The binder covers a patch of a DUF3848 domain-containing protein from Ruminococcus where helices run together and give way to loops. The patch mixes nonpolar side chains with lysines and acidic residues. The binder is a nanobody of 121 residues, numbered sequentially along its chain rather than by an antibody scheme. All structures and binding outcomes here are predictions from a modelled interface, not measurements.

Target sequence: MTDKNYNELLFKKVTQEHKELVEELEKLPANEALSRAYEKVIKEDLVCSIGDSNLTQNEARALLRLSHPLDALYSEWLHNDYSYNDILRDTIKDRATSAVREMKNQTLDAR

Starting binder: QVQLQESGGGLEQPGGSLRLSCATSGVSGRIIMMGWYRQAPGKQRELVATFLGGSTTIYADFVEGRFTISRDNAKNTVYLQMNGLRPEDTAVYYCHAIIFLFSTGTFEEYWGQGTQVTVSS

Here is the predicted structure of the unmutated complex.
């Protein structure tokens, strides 16, 4: 029986790794920091998602053994071939559909 | 100025029960980890139980099904129901959180002041 929870330890390691990233970015001129904004946002989304990823103890331990697990997760994200554009397209379509309904309601009210 | 305030500690007999509460205030952010650690005299602080992310709960092995963590998001409060108490559960219990602060864009760690749980034989 082990008392270690590797998900807890991994989460603490990636939060520390993210904190170090922010400290690094804060030392840069604003334009250079902004060029890395995507990296910062994706990494915080990765940190927030670890708890919901249902990692086994063995999977969490394997990531924990990496020196920079958050960098590794970000690299995996960059090589992910899932269609992120499908999500963006659906979001645009959904908001446009709502806007059309709002426009129709305003036209009916103006009559 | 995030604040964590514990309550519900006290003296109990073996086999008894206590319910700890931790209320949060001053949060402008996303709570990503929240739960309970404990520290017995002469020992290091150790995890008892915690929420991690939206759906995952983690319990230390020594809990052995006796404790249950729960939360009431409307009250910004996390609870630890402690049943089947044993003398070895005697410790200071600390509320703990990791919160992503909207103002700084960083993950920050917070601790409560602690509440004493004493289980006498």

At the outset, the target's F11 is surrounded by the binder's I32 and M33 from CDR1, L52 from CDR2 and I98 from CDR3. CDR2 also hydrogen-bonds to the target loop at G51 and D52, while CDR3 lies across the helices. In the framework, the binder's Y37 hydrogen-bonds to the target's E8 and K12. Each design is made from the best design so far and compared with it, and substitutions always refer to the binder.

The first design is L52->N, which replaces a CDR2 leucine resting against the target's F11 and G51. Following this substitution, the complex shows impaired predicted binding. The binder can no longer be placed reliably, so its new contacts are unknown. A polar amide is probably a poor partner for the phenyl ring that leucine covered.

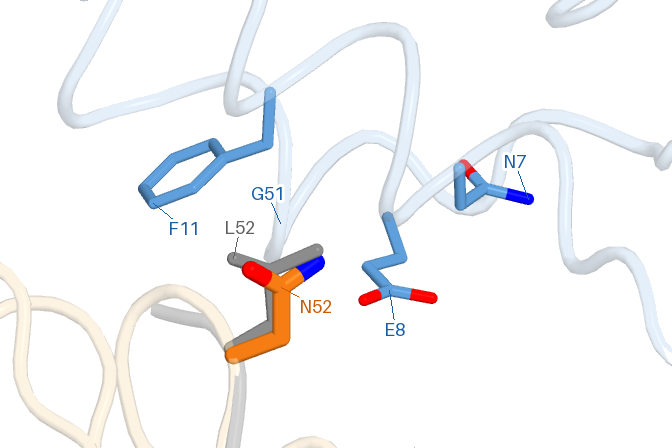
L52->N beside the target's N7, E8, F11 and G51, with the old side chain gray, the new one orange and target residues blue. In every panel, a dashed line is a polar contact in that particular model; the discussion ignores those that don't recur across predictions.

Next comes G54->Y + F107->L. In CDR2, G54 makes a backbone hydrogen bond to the target's D52; in CDR3, F107 lies among the target's T15, H18, E44, V47 and C48. Set against the starting binder, this variant is predicted to be weaker. No dependable arrangement of the complex emerges. Leucine may fill the ring's space poorly, but this design alone cannot separate the two substitutions.

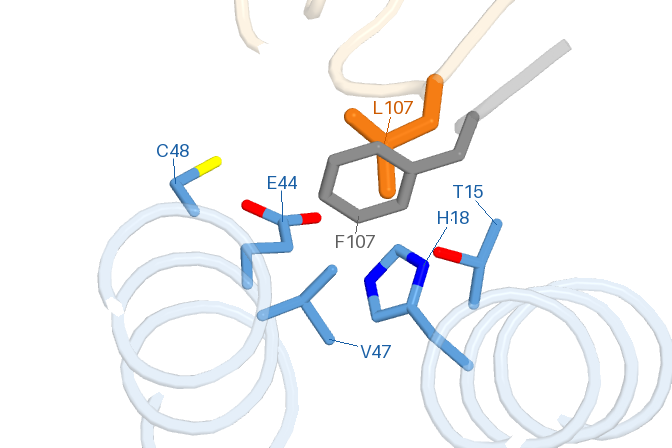
F107->L with the target's T15, H18, E44, V47 and C48.

S55->Y + F107->V changes the same phenylalanine along with a CDR2 serine that hydrogen-bonds to the target's D52 through both backbone and side chain. Once these are made, the binder is expected to grip the target more loosely. Its position is again uncertain. Valine is much smaller than phenylalanine, and tyrosine cannot put its hydroxyl where serine does, so either could be responsible.

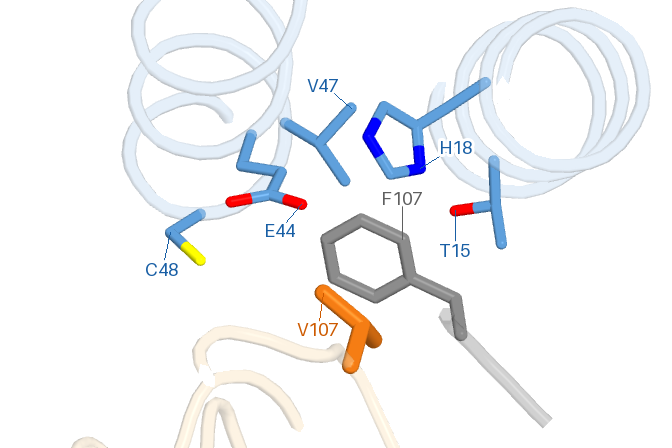
F107->V with the target's T15, H18, E44, V47 and C48.

S55->T + F107->Y makes closer exchanges at those positions, keeping a hydroxyl near the target's D52 and a ring between its helices. The prediction is a probable impairment, with no trustworthy model of the complex. The added methyl or the added hydroxyl may crowd a snug site. Every design that replaces F107 has lost ground, which suggests a preference for phenylalanine, although each carries a second change.

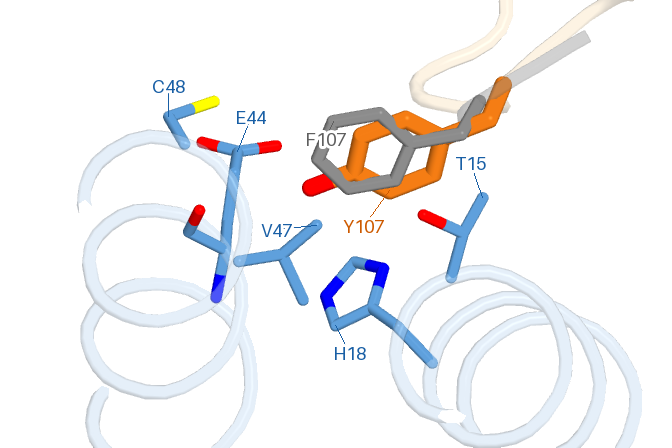
F107->Y with the target's T15, H18, E44, V47 and C48.

In M33->Q + H96->Q, the CDR1 methionine contacts the target's F11, and the CDR3 histidine only grazes its K12. Following these substitutions, the complex shows essentially unchanged predicted binding. Q33 still meets F11, Q96 remains at the fringe of K12, and the binder's I98 gains contact with that lysine. Glutamine, unbranched near the backbone and flexible, can plausibly lie where methionine did. The pair is not kept.

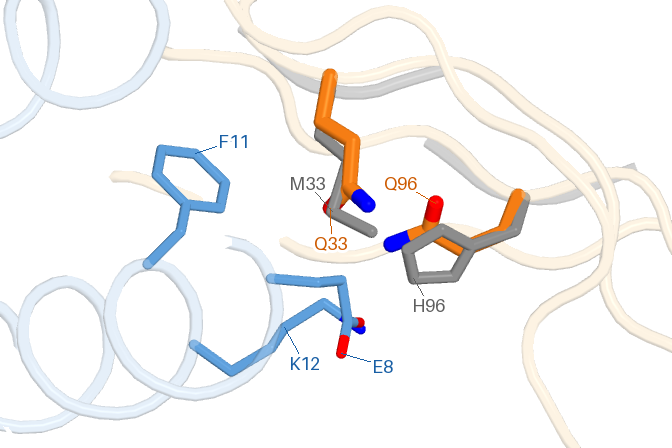
M33->Q + H96->Q near the target's E8, F11 and K12.

G54->Y is now made alone, at the glycine whose backbone bonds to the target's D52. Set against the best design so far, the variant is computed to be an equivalent binder and is not retained. Y54 keeps the backbone bond, and its ring adds no contact. This points to F107->L as the likely source of the loss when the two were combined.

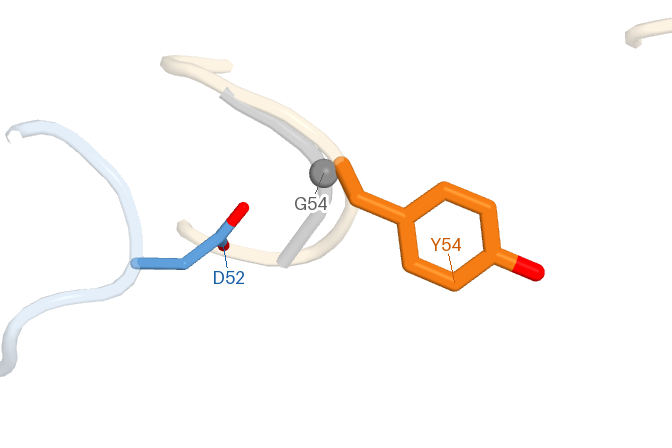
G54->Y beside the target's D52.

E109->V replaces a CDR3 glutamate that makes only glancing contact with the target's K12. Once it is made, the binder is expected to hold the target more loosely, and it cannot be positioned with confidence. So faint a contact does not explain the loss well. The carboxylate may attract the lysine from a distance, or valine may alter the loop's shape.

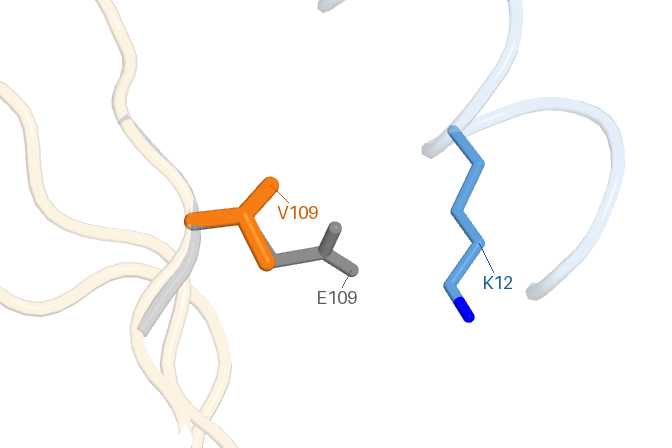
E109->V near the target's K12.

I32->L exchanges one isomer for another at a CDR1 position touching the target's F11 and C48. The prediction is a probable improvement, and this becomes the best design so far. L32 has the same partners, so the contacts alone do not account for the gain. Moving the branch farther from the backbone may let it settle better against them.

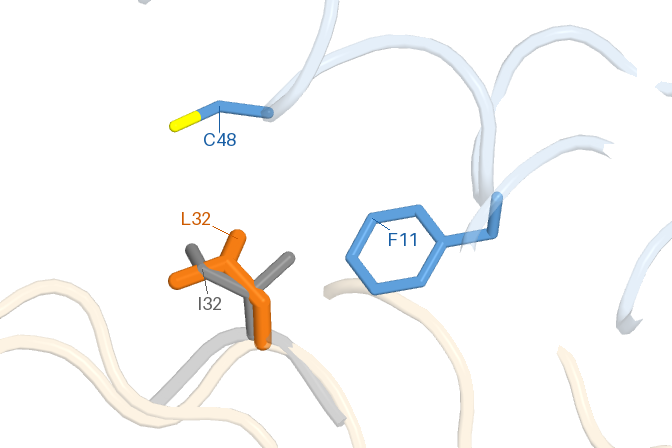
I32->L with the target's F11 and C48.

With L32 carried forward, M33->H + F100->N alters the methionine against the target's F11 and a CDR3 phenylalanine against its E44. Following these substitutions, the complex shows greatly impaired predicted binding and has no reliable geometry. Polarity at position 33 is unlikely to be the whole reason, since glutamine was tolerated. Histidine's rigid ring, the loss of the large surface of F100, or both may be to blame.

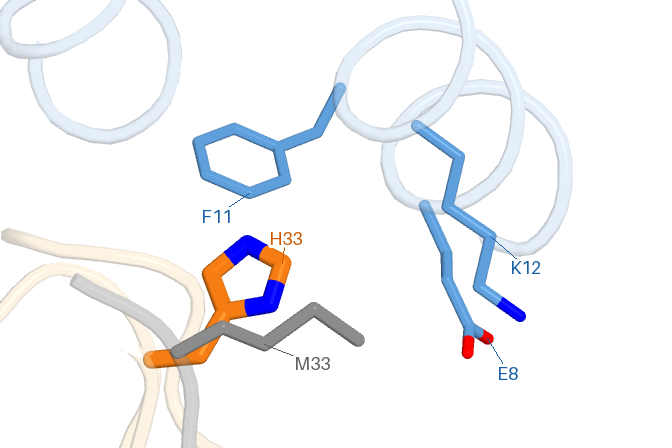
M33->H near the target's E8, F11 and K12.

G105->E adds a charged side chain to a CDR3 glycine whose backbone hydrogen-bonds to the target's K40. Set against the best design so far, this variant is a predicted equal and is left behind. E105 forms a salt bridge with K40 in place of the backbone bond, but also sits close to the target's E44. Attraction and repulsion may roughly cancel.

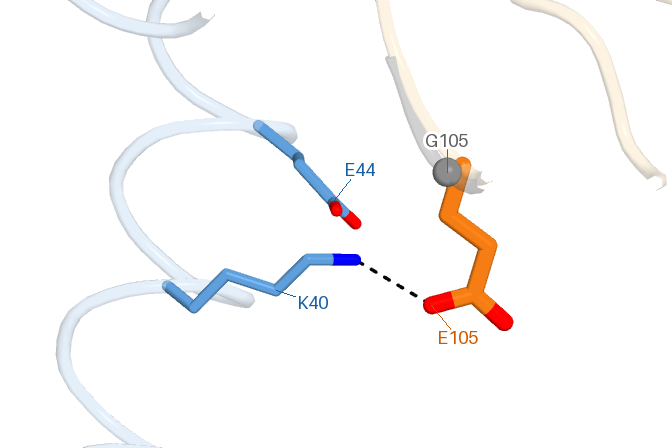
G105->E with the target's K40 and E44.

L52->F + I98->L changes two neighbours of the target's F11. In the current model, L52 also reaches the target's N7 and G51. Once both are made, the binder is expected to grip far more loosely, and its placement becomes unreliable. Both new residues are hydrophobic, so shape is the likelier problem, though this design cannot show at which position.

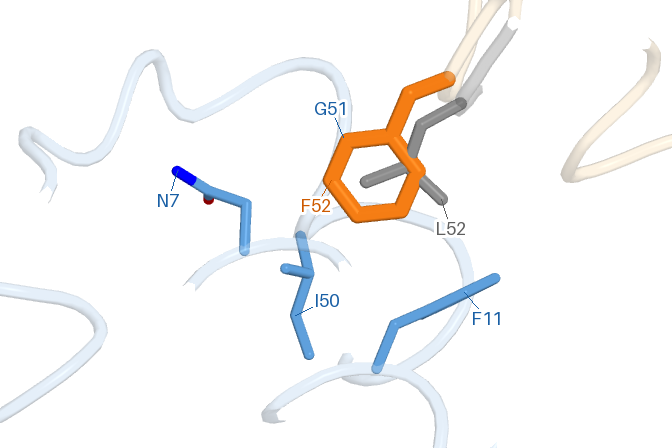
L52->F with the target's N7, F11, I50 and G51.

L52->I replaces that same leucine, against the target's N7, F11 and G51, with its isomer. This is a probable improvement in the model, and I52 joins L32 in the best design so far. I52 keeps F11 and G51, while the binder's I58 takes up contact with N7. The binder's T56 now nestles against G51 and adds a backbone-to-backbone hydrogen bond with it. Branching near the backbone may seat CDR2 better while preserving the nonpolar cover that asparagine lacked.

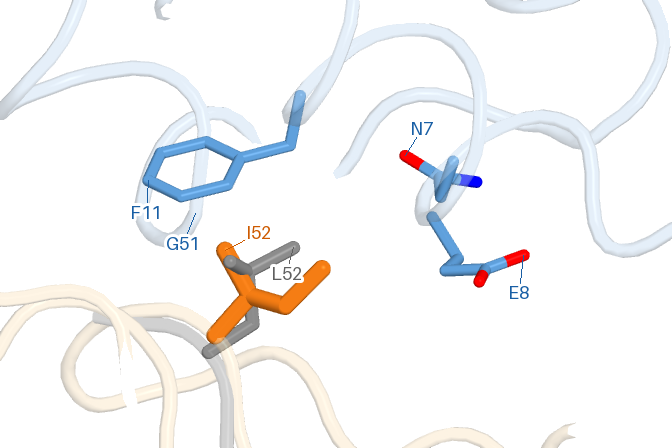
L52->I with the target's N7, E8, F11 and G51.

G54->S returns to the glycine bonded through its backbone to the target's D52. Following the substitution, the complex shows about the same predicted binding, and glycine stays. S54 keeps that bond and adds another from its hydroxyl, while the binder's framework D61 loses contact with the target's D3. An exposed hydrogen bond competes with water and may be worth little. As with tyrosine, the side chain here seems to matter little.

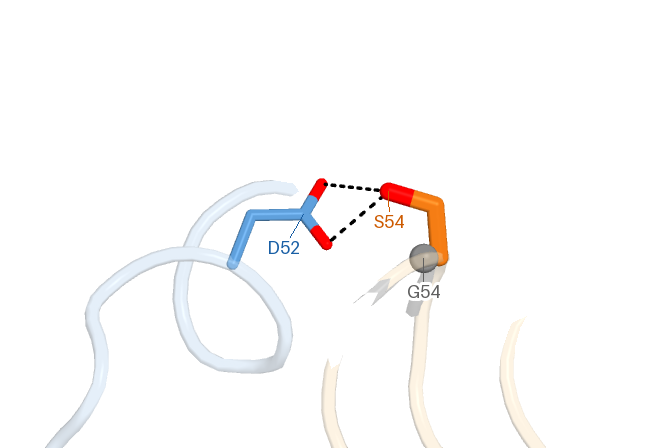
G54->S beside the target's D52.

G53->S makes the same exchange one position earlier, where glycine just brushes the target's G51 and D52. Set against the best design so far, the variant is predicted to be a weaker binder. S53 hydrogen-bonds to the backbone of the target's C48 and presses against G51. However, the binder's I52 loses G51, and its G54 and S55 lose their backbone bonds to D52. Even a small side chain appears to displace the loop, costing more than it adds.

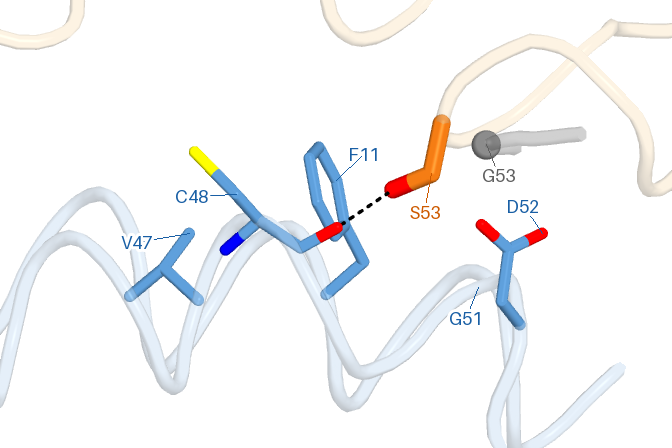
G53->S with the target's F11, V47, C48, G51 and D52.

I98->L is next made alone, at the CDR3 isoleucine against the target's F11. Once it is made, the binder is expected to hold the target far more loosely, with no credible bound arrangement. Size and hydrophobicity are unchanged, so the branch position probably matters, either for fit or for the conformation of CDR3. This substitution could explain the earlier loss with L52->F, leaving the effect of phenylalanine at 52 unresolved.

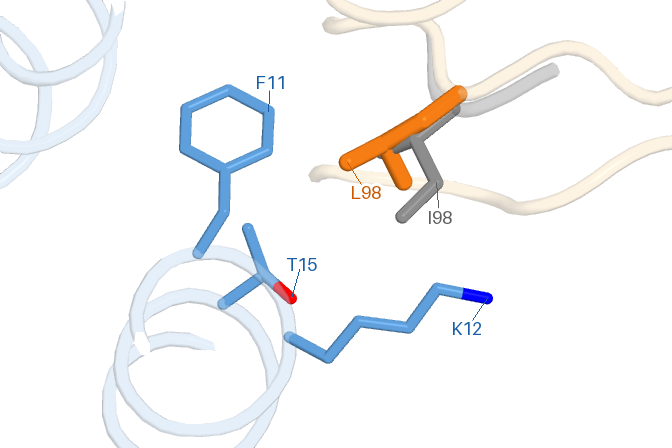
I98->L with the target's F11, K12 and T15.

I58->V + E108->W shortens a CDR2 side chain touching the target's N5, N7 and E8, and replaces a CDR3 glutamate that forms a salt bridge with its K19. The prediction is a probable improvement, and both substitutions are kept. V58 contacts only N5, and W108 lies against K19. The binder's I98 gains the target's T15, and its T106 gains contact with K19 and a hydrogen bond to H18. Contacts between the binder's D61 and the target's D3, and between F107 and E44, are lost. Tryptophan can cover a lysine's hydrocarbon chain, and separating the two aspartates may ease repulsion, but neither substitution can be credited alone.

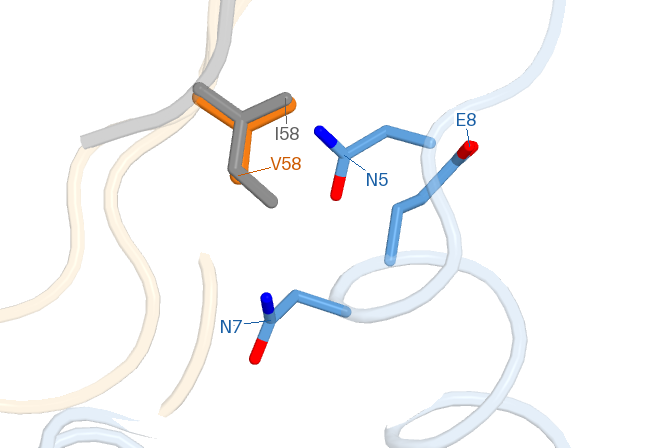
I58->V near the target's N5, N7 and E8.

The best design overall carries I32->L + L52->I + I58->V + E108->W. It is predicted to bind far better than the starting nanobody, with moderate confidence in the modelled interface.

Final binder: QVQLQESGGGLEQPGGSLRLSCATSGVSGRILMMGWYRQAPGKQRELVATFIGGSTTVYADFVEGRFTISRDNAKNTVYLQMNGLRPEDTAVYYCHAIIFLFSTGTFWEYWGQGTQVTVSS

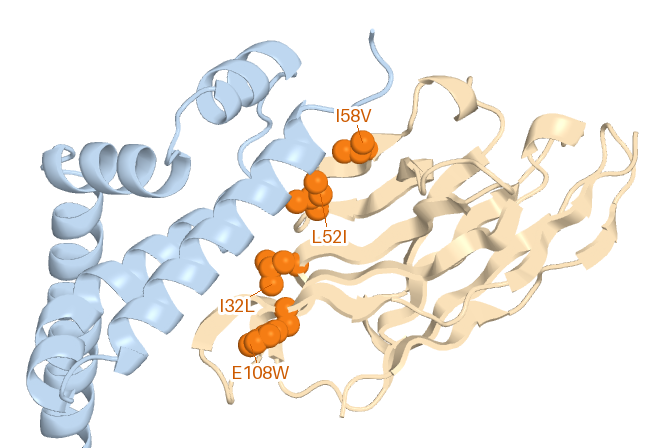
The final complex, with the target pale blue, the binder pale orange and side chains that differ from the start as orange spheres.

For this target, the predictions favor closely fitted nonpolar side chains around its F11: leucine at binder position 32 and isoleucine at 52 and 98, with a flexible residue such as methionine at 33. The isomers are not interchangeable, and asparagine at 52 and leucine at 98 are best avoided. Against the target's helices, the predictions support keeping the binder's F107 and, less certainly, F100.

Along the target's G51 and D52, they favor an intact hydrogen-bonding CDR2, with glycine at binder position 53 and S55 and T56 retained, while position 54 is permissive. At the target's lysines, they favor the binder's E109, which forms a salt bridge with K12 in the final model, and W108 against K19, tested only together with V58. A new polar contact offers no predicted gain when it disturbs existing backbone bonds or brings like charges together.